The target is acyl carrier protein from Pseudomonadota, a member of the family of small proteins that carry acyl chains between enzymes. The site is mostly helical. Target residues M41, F43, M44, Y63 and P64 offer a largely nonpolar surface, and R33, S40, H45, E60 and R61 add polar and charged groups, as do D39 and Q67 in loops.

Target sequence: MNARDPVELARAALLGVAPDLAGERIEPDTPFRDQFDFDSMDFMHFVAGLAKTTGLDIPERDYPRLQSLRDCARYLEEHGWRAA

The starting design is a helical minibinder of 67 residues: MSIEEEIEELLEEVERLYEEAKKDPRLRKKLKEMRNKLFDMVMENGASKELFKKVVELVKKVYELLR

Here is the predicted structure of the unmutated complex.
């Protein structure tokens, strides 16, 4: 696993909230709430974990941009997180 | 009425229900439903920075009550 890969960072944060998804295929372009049971607190715990791992300050207004693995990866890259 | 005014009204409604649900556990299922509706509205429509913060803060308070 590449610890600097933004998709893998988002996946790790997701597994921190929902460990029963370990070993499951998670479609990167599909919103979390459209793939599995994921309510408001699940999402907020996910964002908190993502922020902690990356060190980013994620303002609440940006939450709509973090609804799938791909969206999260794009957000991280846009805000200075790079695989290189 | 604007979407932001609709969100503000729902926020106030959830705040009132939160206070009542502290005293009446039978209201906690409805409180959870209304909390999720409020959060979905801001996620789908956006809101001002200040309003979004208020919504998130309330969602956390409700979580602590229902934990």
């Amino acid at each position: 696993m590449n610890a600097r890969d933004p998709v893998e960072l988002a996946r790790a944060a997701l597994l921190g909230v929902a460990p029963d998804l370990a070993g499951e295929r998670i479609e990167p372009d599909t919103p979390f709430r459209d793939q599995f049971d994921f309510d408001s607190m699940d999402f907020m715990h996910f964002v908190a974990g993502l922020a902690k791992t990356t060190g980013l300050d994620i303002p609440e207004r940006d939450y709509p941009r973090l609804q799938s693995l791909r969206d999260c990866a794009r957000y991280l890259e846009e805000h200075g997180w790079r695989a290189a | 009425m604007s979407i932001e005014e609709e969100i503000e009204e729902l926020l106030e409604e959830v705040e009132r229900l939160y206070e009542e649900a502290k005293k009446d556990p039978r209201l906690r299922k409805k409180l959870k439903e209304m909390r999720n509706k409020l959060f979905d509205m801001v996620m789908e429509n956006g809101a001002s920075k200040e309003l979004f913060k208020k919504v998130v803060e309330l969602v956390k308070k409700v979580y602590e009550l229902l934990r």

Every effect on binding described here, like every structure, comes from computation rather than experiment.

The starting binder meets the target with its second and third helices. On helix 2, R35, N36, D40 and E44 make polar contacts with target R33, D39 and S40, while F39 and M43 lie against the nonpolar surface. Helix 3 contributes K49, F52, V56, V59, K60 and the binder's own Y63. Each variant is made from and compared with the baseline, meaning the best design so far.

The complex between the target and the M43H variant is predicted to be far weaker than the starting one. Binder M43, on helix 2, rests against target F43, Y63, P64 and Q67, and with histidine there the binder cannot be placed reliably. A rigid, polar ring is probably a poor substitute for a flexible, nonpolar chain among these residues.

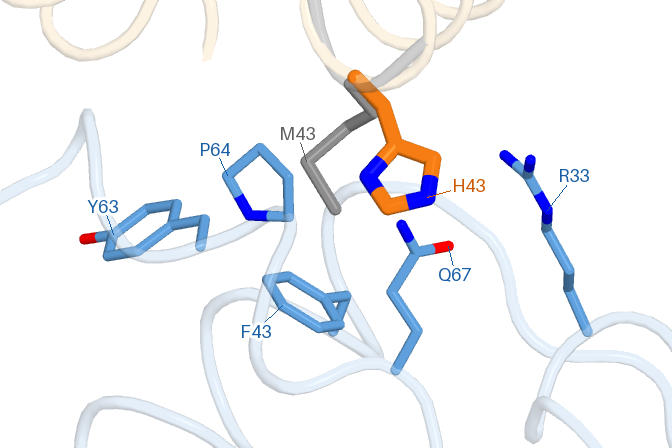
M43H laid onto the earlier design's pose, with the old side chain in gray, the new one in orange and target R33, F43, Y63, P64 and Q67 in blue. The close-ups each come from a single predicted structure, whose polar contacts are dashed; a bond that most other predictions lack is treated as absent in the text.

After M43L, the binder likely binds more loosely, according to the prediction. Leucine keeps the position nonpolar, yet the model again leaves the bound arrangement uncertain. This suggests that hydrophobicity alone is not enough, and that the reach of methionine's unbranched chain matters. The starting design remains the baseline.

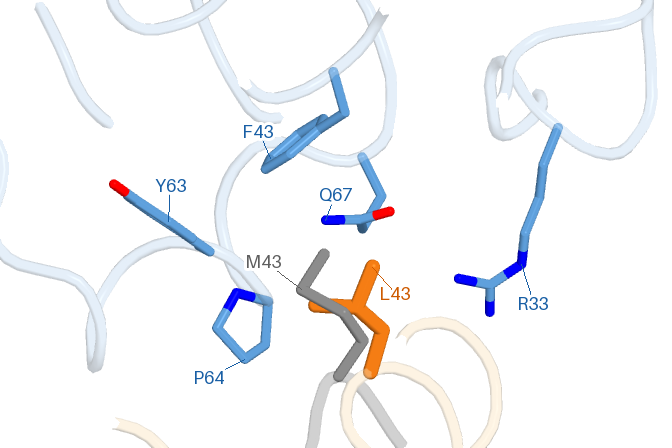
M43L with target R33, F43, Y63, P64 and Q67.

With D40N, predicted affinity for the target improves. Binder D40, on helix 2, forms a salt bridge with target R33, whereas asparagine hydrogen-bonds to that arginine and lies against it. Binder E44 also pairs with target R33, so a second negative charge may add little while costing more to strip of water. D40N is carried into the baseline.

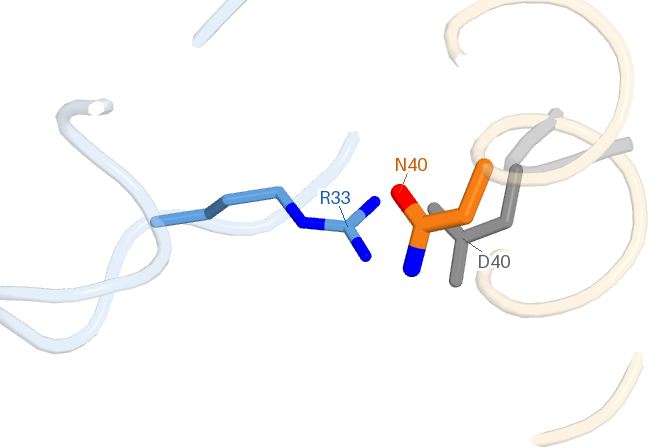
D40N with target R33.

In the model, V42A appears to compromise binding. Binder V42, on helix 2, only grazes target P64, and alanine makes no lasting contact. Binder F52 also loses its contact with target R61, so the valine may help to position the interface residues around it. The baseline keeps V42.

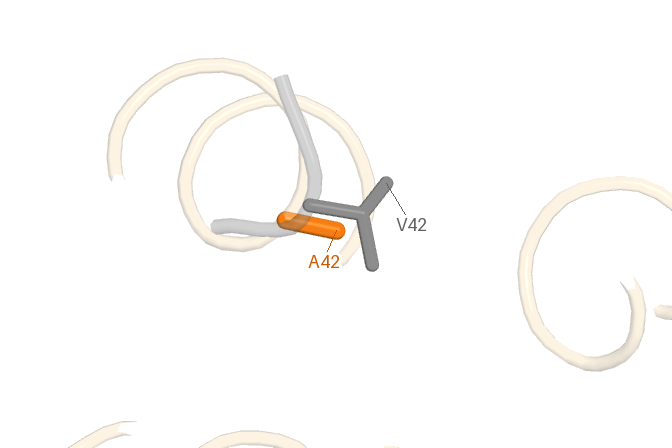
V42A, with no target residue close enough to be drawn.

Scoring of N36H+K49Y against the target places its predicted binding far below the baseline. Binder N36, on helix 2, hydrogen-bonds to both the backbone and the side chain of target S40, while K49 on helix 3 just brushes target R61. The variant has no dependable bound structure. Histidine may fail to reproduce those hydrogen bonds, but its effect cannot be separated from that of the bulky tyrosine, and neither replacement is kept.

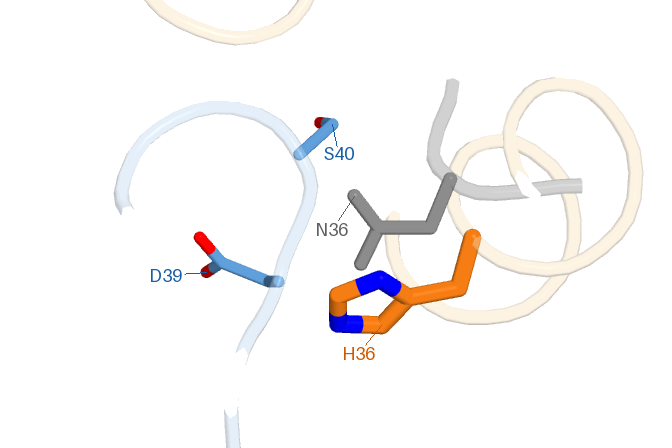
N36H with target D39 and S40.

The M43E variant is expected to bind the target far less tightly than the baseline does. In the baseline, binder M43 contacts target F43, Y63, P64 and Q67, and its backbone hydrogen-bonds to that glutamine. With glutamate, no trustworthy placement emerges. Glutamate has a flexible chain too, but burying its charge against aromatic rings and a proline is probably costly.

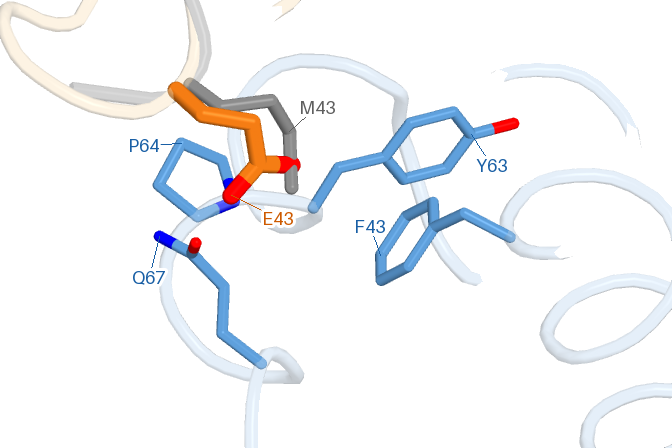
M43E laid onto the earlier design's pose, with target F43, Y63, P64 and Q67.

After N40S+F52Y, the binder is predicted to bind much more loosely. Binder N40 engages target R33, and F52 on helix 3 sits against target E60, R61, Y63 and P64. The variant's position on the target is too uncertain for its contacts to be read. Serine may be too short to engage the arginine, or the tyrosine hydroxyl may find no room or partner. Either could account for the loss, and both are dropped.

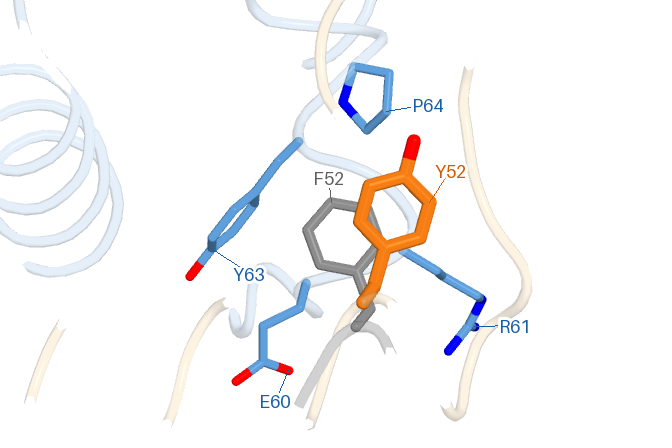
F52Y with target E60, R61, Y63 and P64.

With M43I, computed affinity for the target worsens. Isoleucine still meets target Y63, P64 and Q67, but it loses the contact with target F43 and the backbone hydrogen bond to Q67. Being shorter and branched close to the backbone, it seems unable to span the patch as methionine does. The baseline retains M43.

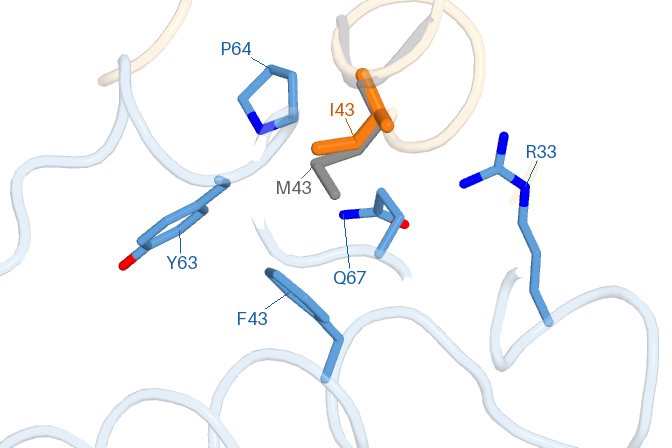
M43I with target R33, F43, Y63, P64 and Q67.

By the calculation, V59A appears to compromise binding severely. Binder V59, on helix 3, nestles against target M41 and M44, and the alanine variant has no well-defined binding mode. Trimming the valine to a methyl group plausibly leaves a gap beside these two methionines, so the valine stays.

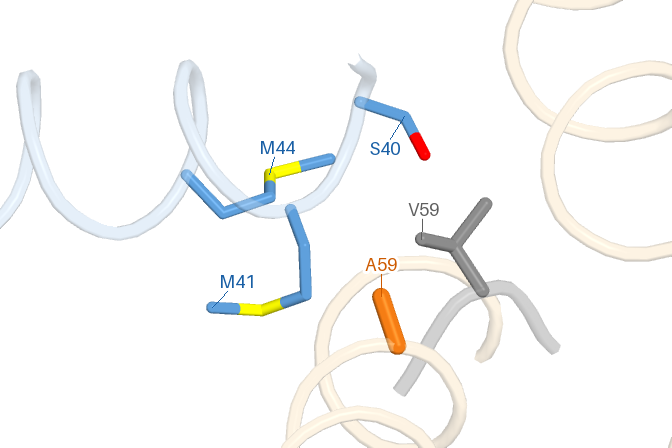
V59A with target S40, M41 and M44.

Scoring of N36D places it above the baseline in predicted binding. Aspartate has nearly the shape of asparagine and preserves the hydrogen bonds from helix 2 to the backbone and side chain of target S40. It brings a negative charge close to target D39, which would ordinarily be unfavorable, but binder K32 also gains a salt bridge with D39. That new pair, and the stronger hydrogen bonds a carboxylate can accept, may outweigh the repulsion. The baseline now carries N36D+D40N.

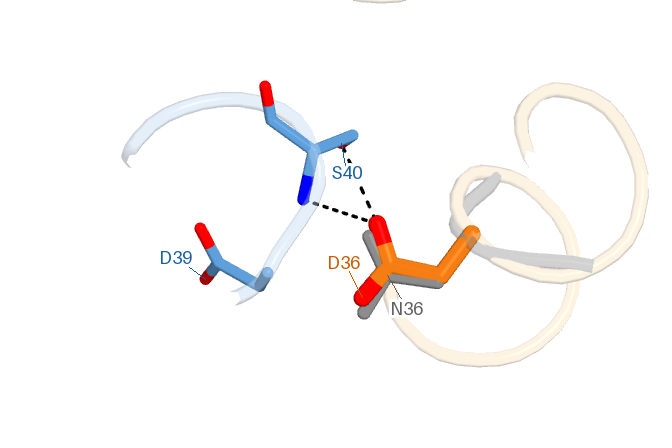
N36D with target D39 and S40.

The complex between the target and the M43L variant of this new baseline is modelled as far weaker. Leucine touches target Y63 and P64 but gives up methionine's contacts with target F43 and Q67. Like isoleucine, it misses the target phenylalanine, which supports the inference that this position needs length as well as nonpolar character. The replacement is not kept.

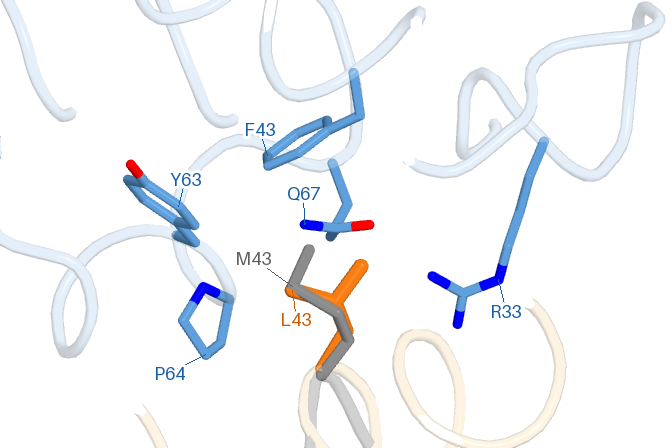
M43L with target R33, F43, Y63, P64 and Q67.

After E4Q+E44D, the binder is expected to bind more tightly. Binder position 4, on helix 1, has no persistent target contact as either glutamate or glutamine. On helix 2, D44 keeps the salt bridge that E44 makes with target R33, and binder N40 regains close packing against that arginine. The shorter acid may hold the arginine in a better position, while E4Q makes the binder less negative overall. Neither replacement is tested alone, so the gain belongs to the pair, and both enter the baseline.

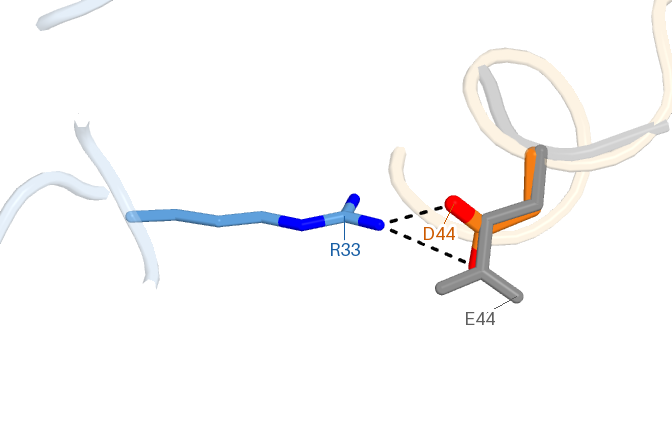
E44D with target R33.

With V56I+Y63H, predicted affinity for the target is roughly maintained. Both positions lie on binder helix 3. Isoleucine keeps valine's contacts with target M44 and E60 and also reaches target Y63, while histidine lies against target M41 as the binder's tyrosine does. Binder K53, however, loses its contact with target E60. The gain and the loss may offset each other, and the baseline is unchanged.

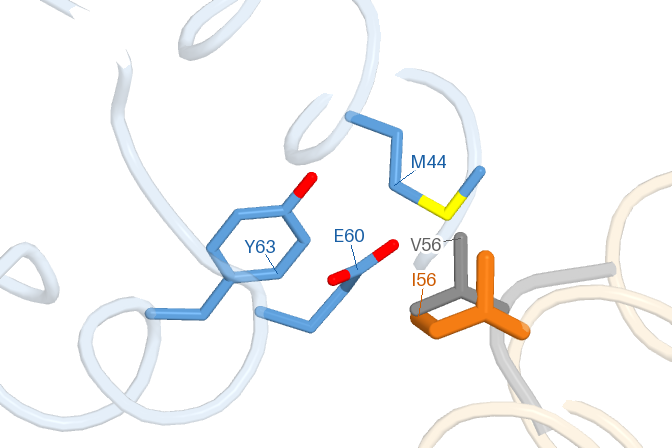
V56I with target M44, E60 and Y63.

In the prediction, N40F+K60Q appears to be about neutral. Phenylalanine gives up the hydrogen bond to target R33 but spreads across target R33, D39 and S40. On helix 3, glutamine contacts target M44 as lysine does. Binder F39 gains a contact with target Y63, while binder M43 loses its backbone hydrogen bond to target Q67 and binder K53 comes away from target E60. Broader packing may compensate for the lost hydrogen bonds. Neither replacement is carried forward.

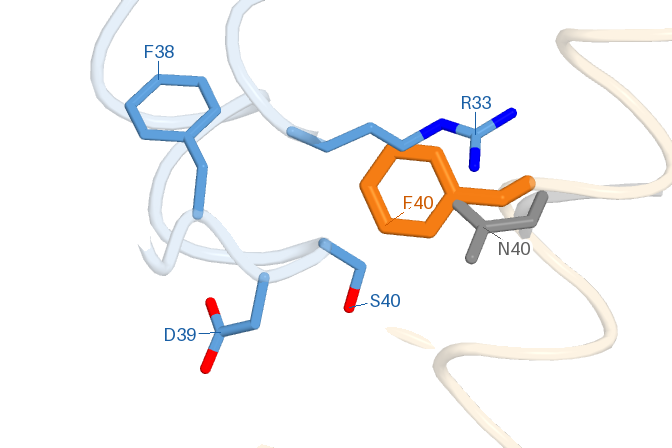
N40F with target R33, F38, D39 and S40.

Scoring of F39Y+V56I puts its modelled binding far below the baseline. Binder F39, on helix 2, presses against target S40, F43 and M44, and binder V56 meets target M44 and E60. The variant cannot be positioned with any certainty. Because V56I is tolerated alongside Y63H, the tyrosine is the likelier cause, perhaps by pushing a hydroxyl into a mostly nonpolar contact. F39Y is not isolated, however, and the two larger side chains could instead crowd each other around target M44. Both are dropped.

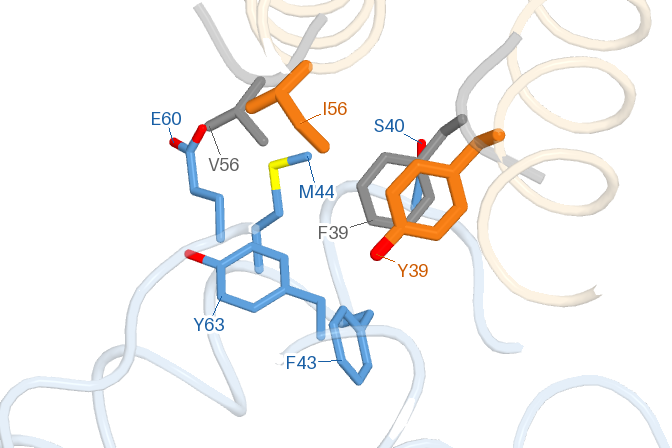
F39Y+V56I with target S40, F43, M44, E60 and Y63.

The R26S variant is predicted to bind the target about as tightly as the baseline does. Binder position 26 is on helix 2, but neither arginine nor serine there makes a sustained contact with the target, which probably explains why losing the long, charged side chain matters little. The baseline keeps R26.

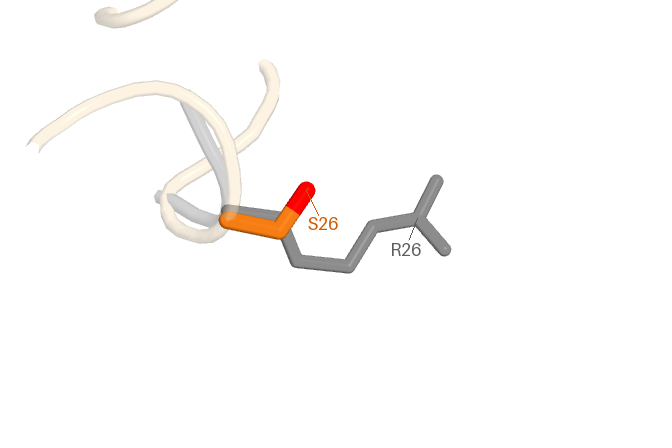
R26S, with no target residue near enough to be drawn.

The best design overall carries E4Q+N36D+D40N+E44D. Its predicted binding is far better than that of the starting design, and its interface is modelled with confidence.

Final sequence: MSIQEEIEELLEEVERLYEEAKKDPRLRKKLKEMRDKLFNMVMDNGASKELFKKVVELVKKVYELLR

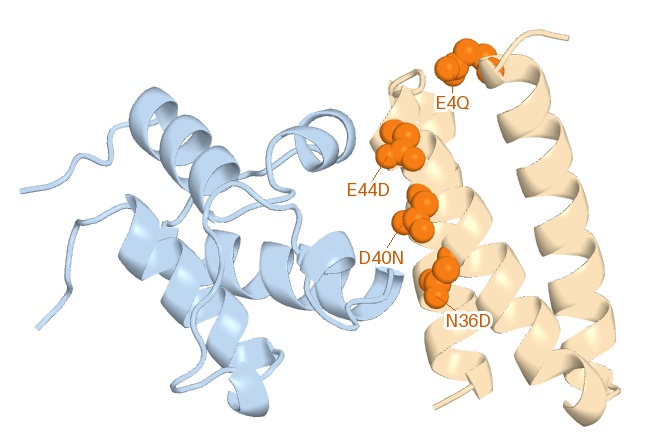
The whole final complex, with the target in pale blue, the binder in pale orange and the side chains that differ from the start as orange spheres.

Against this target, the predictions favor a closely fitted nonpolar center. Binder position 43 does best with methionine, whose long, flexible chain reaches target F43 as well as Y63, P64 and Q67. Branched, polar and charged replacements all lower predicted binding there. Valine is favored over alanine at binder position 59, against target M41 and M44, and also at position 42, despite little direct contact. Binder F39 and F52 cover much of the remaining surface and are best left as phenylalanine, although the evidence against tyrosine comes only from paired replacements.

Around that center, the predictions favor short polar side chains. Aspartate at binder position 36 hydrogen-bonds to target S40, while binder K32 and R35 pair with target D39. Target R33 is best met by a neutral residue at binder position 40, asparagine in the final design, and an acid at 44, where aspartate is favored in combination with E4Q. There is some latitude at binder positions 26, 40, 56, 60 and 63, where R26S, N40F+K60Q and V56I+Y63H leave predicted binding about level. The changes to avoid are those that shorten the central nonpolar side chains or introduce polar groups among them.